# Reading substitutions at a nanobody interface

The target is a bacterial phosphopantetheine-binding protein.

Target sequence: MNDTPASSTLLAIKNIVARIKRKPELAHSLADTADLIDEVGLDSLEMLQFMLELEESLNILIDFDRLEFSSLRSIQQLAGLLDTMPRRMPATGAV

Starting nanobody, numbered sequentially along the chain: EVQLVESGGGLVQPGGSLRLSCVGSGRVILIIDWGWYRQAPGQEPEFLARITYHGDTNYADSVKGRFTISRDLAKSTVYLQMDYLKPEDTAVYYCNAGYLGGGGEAWGQGTQVTVSS

The two are predicted to dock like this:
Amino acid sequence: MNDTPASSTLLAIKNIVARIKRKPELAHSLADTADLIDEVGLDSLEMLQFMLELEESLNILIDFDRLEFSSLRSIQQLAGLLDTMPRRMPATGAV
Amino acid sequence: EVQLVESGGGLVQPGGSLRLSCVGSGRVILIIDWGWYRQAPGQEPEFLARITYHGDTNYADSVKGRFTISRDLAKSTVYLQMDYLKPEDTAVYYCNAGYLGGGGEAWGQGTQVTVSS
């Protein structure tokens, strides 16, 4: 039982982490509860890149007031929280 | 637990420039945005500038065009470039950092800027 069917967000997280750390194997080997701080070890620049790529990939606006530090210690928790965030409207022309 | 330390304040003549720095230490990964405020004696604190997580900047009208906020995330540092300084810019300047997760923040101890002949 490797993937939870409910979390394309979790897969996106794993893929982005793998790209940022330049370790393609992480896309498949990261535990669903991987800790971005103490296990993966994102620094401040990597965290910025990670969050920006998440917003783009998921088409969301991350509400950082709701993004608790503890959710960075479990990508499953992070995915669940991101699923509650507003989706951006796709650009369709002049507003 | 973030500690912020401002530096770069001092005495400057009208029309002069100063660059303030604010260095964060401790759990700096918590920081999502940075801001600058000032307070003159007997007045309310005044917002000056903020730089968001995405790098967008906002300025108070009183300083727009004269002050520039910037950051260096690798050094956990935010800057305030202050140009065309006026006597009314005399105040204690404070760095602020907002935390992820809804309302925690850190403040520096402040640095005095005095604009006078």

Every structure and outcome here reflects how a predictive model sees the interface, and none comes from an experiment.

## CDR2 and the target's L48–E55 helix

The first mutant carries Y53L in the nanobody's CDR2 and is predicted to bind far worse than the starting design, our initial reference. Y53 rests against target L48, M51 and F64 and hydrogen-bonds to the backbone of M47 and L48. With leucine, the model cannot place the nanobody reliably. Leucine is hydrophobic too, so the missing ring, hydroxyl or both probably matter.

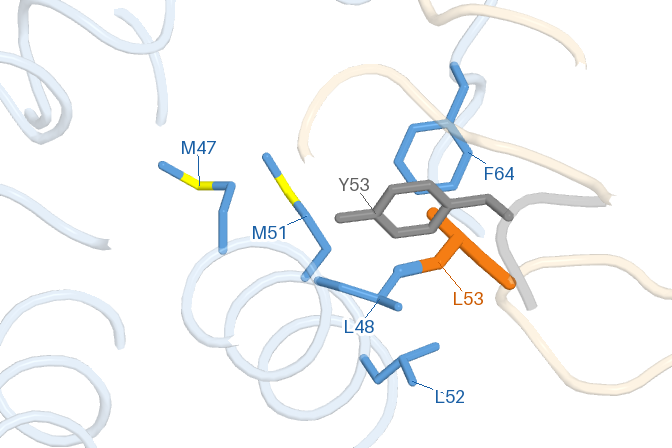
Y53L is shown with the old side chain in gray, the new one in orange, and target M47, L48, M51, L52 and F64 in blue. In every panel, a dashed line is a polar contact in that particular model; the text counts only contacts that most of the models share.

Next door, H54Y comes out ahead in the prediction. Histidine touches target L52 and E55 and hydrogen-bonds to E55. Tyrosine preserves these interactions and also reaches L48 and F64, suggesting that its larger ring covers more hydrophobic surface while still satisfying the glutamate. This mutant becomes the reference.

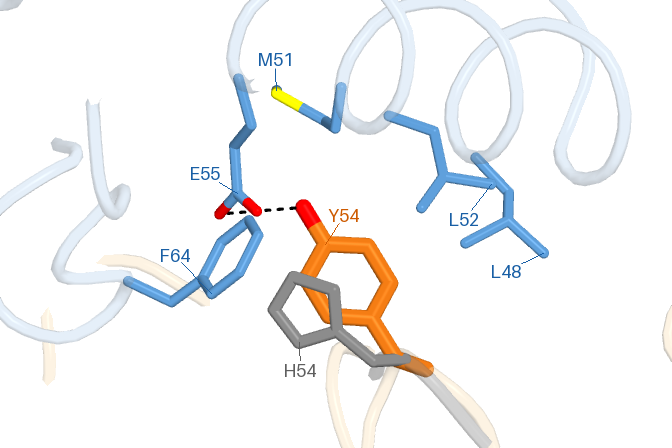
H54Y is shown beside target L48, M51, L52, E55 and F64.

## CDR1 and CDR3 around target F64 and F69

Combining I29H and L30V in CDR1 makes the modelled interaction much weaker. In the reference, I29 lies against target I37, S44 and M47, while L30 meets target F69. The mutant has no dependable pose. A polar histidine may suit the first patch poorly, and valine may fall short of F69, but the two effects cannot be separated.

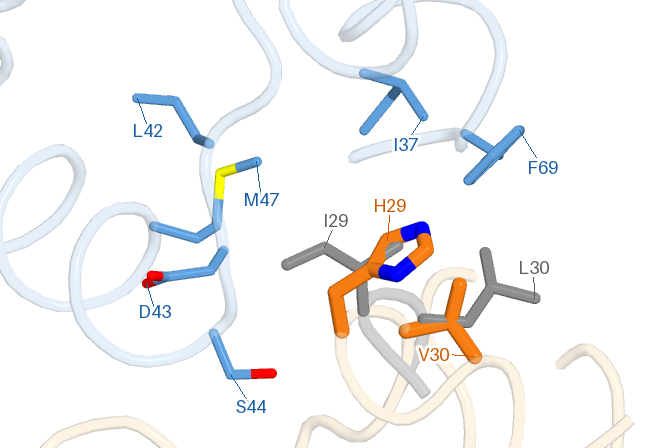
I29H and L30V appear with target I37, S44, M47, F69 and nearby residues.

With R27N, also in CDR1, predicted affinity is about the same. Arginine leans on target F69, whereas the shorter asparagine only grazes it, so this contact seems to contribute little. The reference keeps R27.

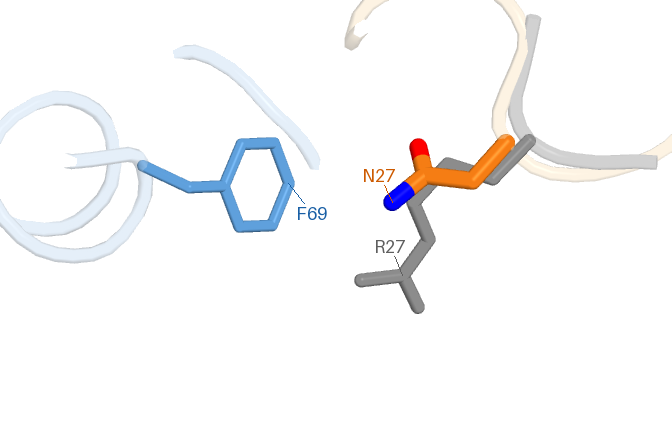
R27N is shown next to target F69.

In CDR3, L100Y is predicted to bind far more weakly. Leucine fits against target L67, E68 and F69, and tyrosine leaves the nanobody's placement uncertain. Its long, rigid side chain may be hard to accommodate there.

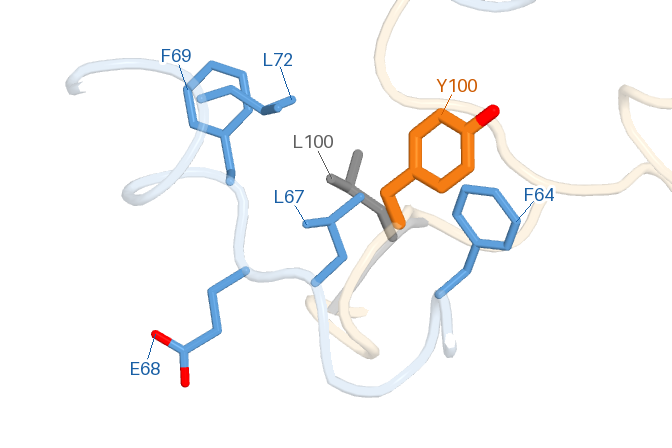
L100Y is laid onto the reference pose, near target F64, L67, E68, F69 and L72.

The CDR1 substitution I32L leaves predicted binding essentially unchanged. Both isomers contact target F64, which apparently tolerates either branching pattern. The substitution is not carried forward.

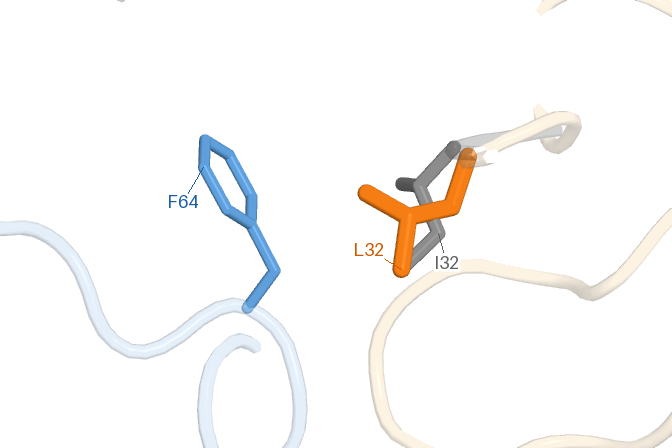
I32L is shown beside target F64.

G101D in CDR3 comes out far behind in the prediction. The glycine's backbone hydrogen-bonds to the backbone of target F64 and L67, and the mutant yields no trustworthy arrangement. Such close pairing of main chains probably leaves little room for a side chain, especially a charged one that prefers water.

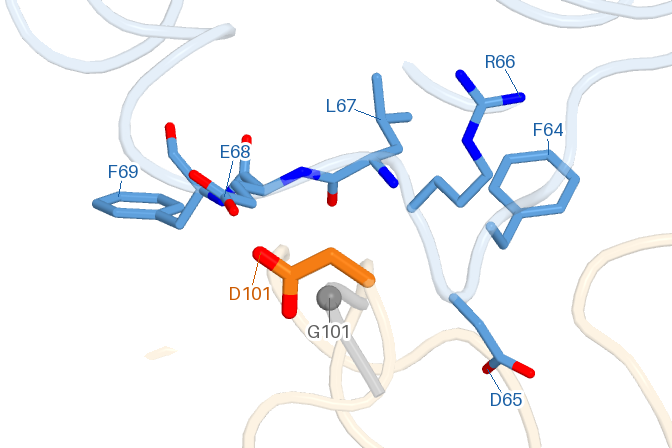
G101D is overlaid on the reference pose, alongside target residues F64 through F69.

## The CDR2 tyrosines

Predicted affinity is much lower for Y54N. The reference tyrosine spans target L48, L52, E55 and F64, with a hydrogen bond to E55, while asparagine gives no reliable pose. An amide can form hydrogen bonds, but it likely lacks the reach and nonpolar surface this site needs.

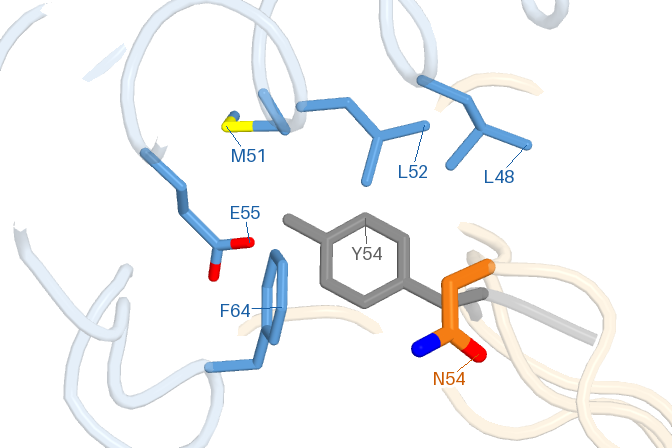
Y54N appears with target L48, M51, L52, E55 and F64.

The double mutant with Y53M and Y54R is predicted to bind much worse. M53 retains contact with target F64 but loses L48 and M51, along with the hydrogen bond to the L48 backbone. R54 forms a salt bridge with target E55, hydrogen-bonds to the I62 backbone and touches F64, yet gives up L48 and L52. The new polar interactions apparently cannot replace what the two rings provide, although neither substitution can be blamed alone.

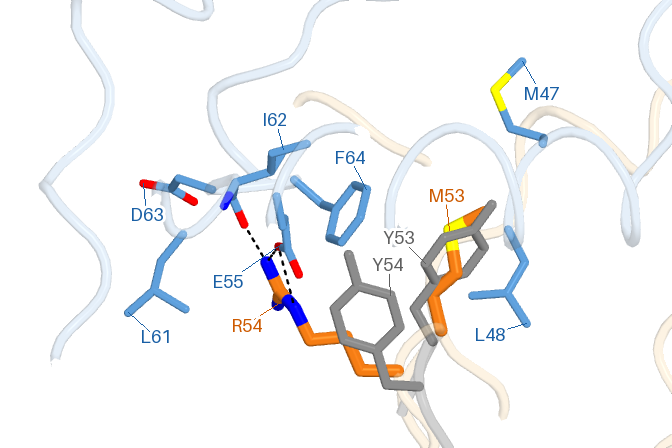
Y53M and Y54R are shown among target residues including L48, E55, I62 and F64.

## CDR1 and its neighboring loops

With I29W, the modelled interaction gets far weaker. Isoleucine sits against target I37, S44 and M47, and with tryptophan the model finds no convincing placement. The indole may simply be too bulky for this patch.

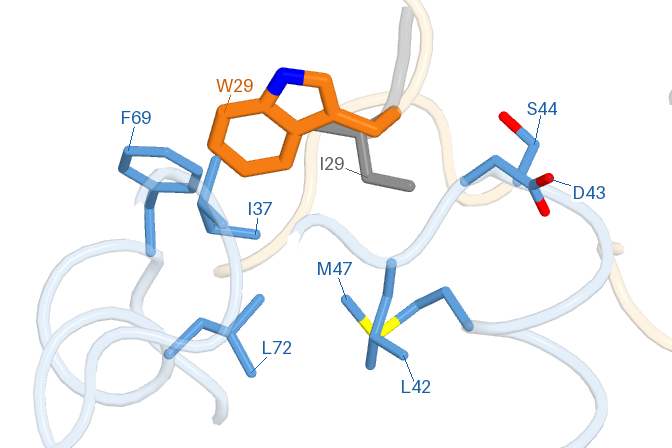
I29W is laid onto the reference pose, with target I37, S44, M47 and surrounding residues.

Pairing R27H with Y54H lowers predicted affinity. Position 27 loses its hold on target F69 and finds no stable partner. H54 keeps target L52 and the E55 hydrogen bond but no longer reaches L48 or F64. The reversal at 54 is the likelier cause, since the earlier single substitution favors tyrosine over histidine.

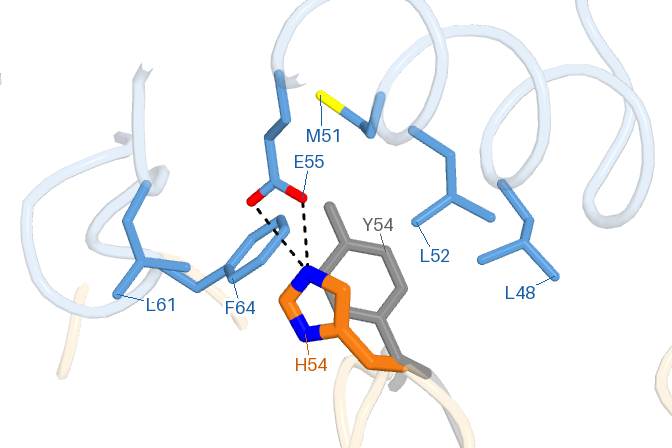
The Y54H substitution is shown with target L48, M51, L52, E55, L61 and F64.

R27K comes out about level with the reference in the prediction. Lysine preserves the positive charge but makes no lasting target contact, again suggesting that arginine's contact with F69 is dispensable. R27 stays.

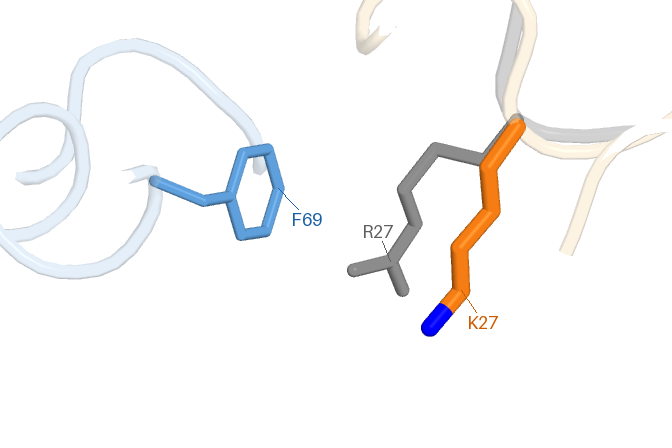
R27K is shown near target F69.

## The target loop at F64 and D65

A mutant carrying G101A and G102L is predicted to bind more weakly. A101 keeps the backbone hydrogen bond to target F64 and touches E68, but loses the bond to L67. L102 settles against target D65, where glycine only brushes F64 and D65. The added side chains may distort the backbone pairing, though their individual effects are unresolved.

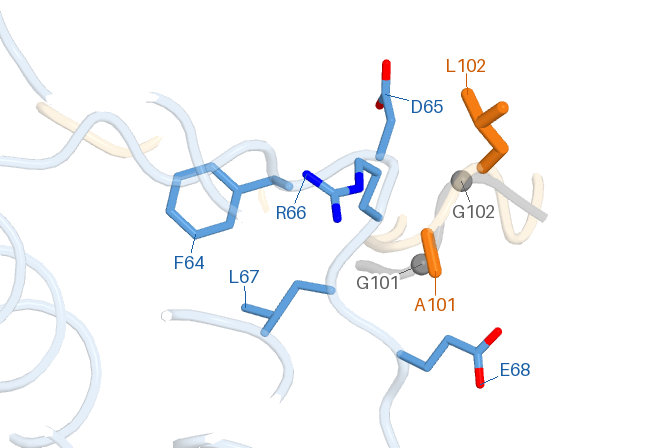
G101A and G102L appear alongside target residues F64 through E68.

I32K is predicted to bind more tightly. Like isoleucine, lysine contacts target F64, but it also reaches D65 and forms a salt bridge. Since leucine makes no appreciable difference here, the charged tip is the likely advantage. Elsewhere, nanobody Y54 gains a hydrogen bond to the target M51 backbone and nanobody L100 gains contact with F64, while Y53 loses its bond to the target L48 backbone. The new reference carries H54Y and I32K.

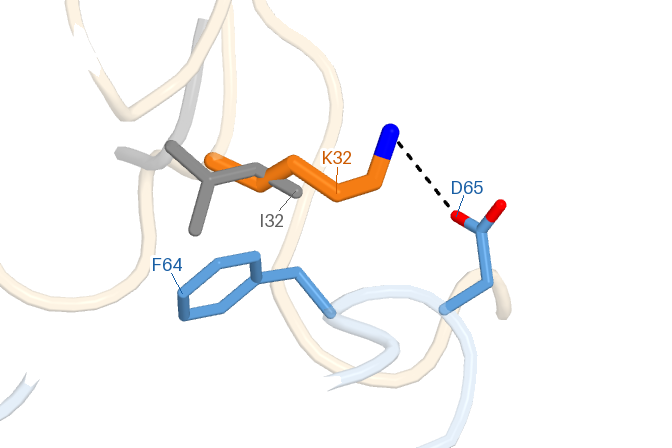
I32K is shown with target F64 and D65.

## The target's F69–R73 helix and the M47 patch

With L30Y and L100M together, predicted affinity is higher. L30 touches only target F69, whereas Y30 adds L72 and a hydrogen bond to R73. L100 contacts target F64 in the current reference, and the flexible M100 reaches both F64 and F69.

The surroundings adjust too. Nanobody Y99 now meets target F69, while R27 and I29 lose contact with it. In CDR2, Y53 regains its hydrogen bond to the target L48 backbone and Y54 loses its bond to M51. Fuller coverage around F69 plausibly explains the gain, but the credit belongs to the pair, and both enter the reference.

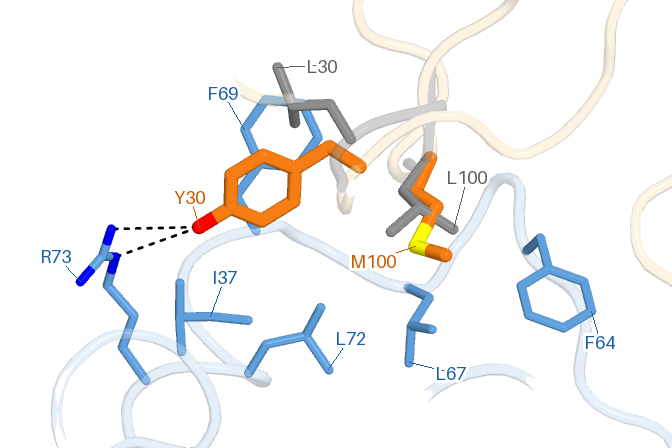
L30Y and L100M are shown with target residues including F64, F69, L72 and R73.

I29V is predicted to bind about as well as the reference. Isoleucine contacts target I37, D43, S44 and M47, while valine keeps only M47, and nanobody Y53 gains a hydrogen bond to the M47 backbone. The contacts do not clearly explain why the loss costs so little. I29 is retained.

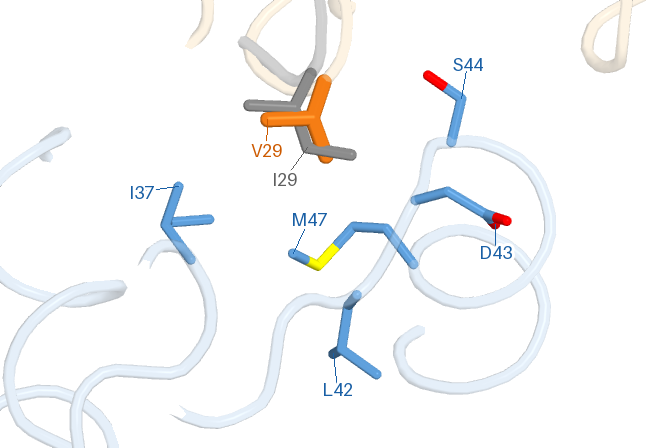
I29V appears with target I37, L42, D43, S44 and M47.

## The whole interface

The best design combines L30Y, I32K, H54Y and L100M. It is predicted to bind far better than the starting nanobody, and its interface is modelled with confidence.

Final sequence: EVQLVESGGGLVQPGGSLRLSCVGSGRVIYIKDWGWYRQAPGQEPEFLARITYYGDTNYADSVKGRFTISRDLAKSTVYLQMDYLKPEDTAVYYCNAGYMGGGGEAWGQGTQVTVSS

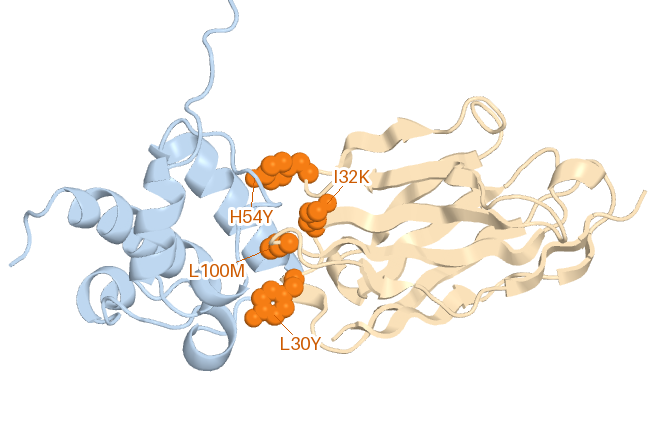
The final complex shows the target in pale blue and the nanobody in pale orange, with side chains that differ from the start as orange spheres.

The predictions favor a binder that covers the target's hydrophobic surface around L48, M51, F64 and F69 while pairing with nearby charged residues. In CDR2, that means tyrosines at 53 and 54, whose rings meet L48 and F64 and which hydrogen-bond to the target backbone and E55, respectively. At binder position 32, they favor lysine, which lies along target F64 and pairs with D65. Around target F69, they favor binder Y30 together with M100, the tyrosine also reaching R73.

In CDR3, the predictions favor keeping glycines at 101 and 102 for close backbone pairing. Binder position 29 suits a compact aliphatic residue, isoleucine or valine, while 27 accepts arginine, asparagine or lysine about equally. The changes they discourage are smaller or nonaromatic replacements for the CDR2 tyrosines, bulky rings at 29 or 100, and aspartate at 101.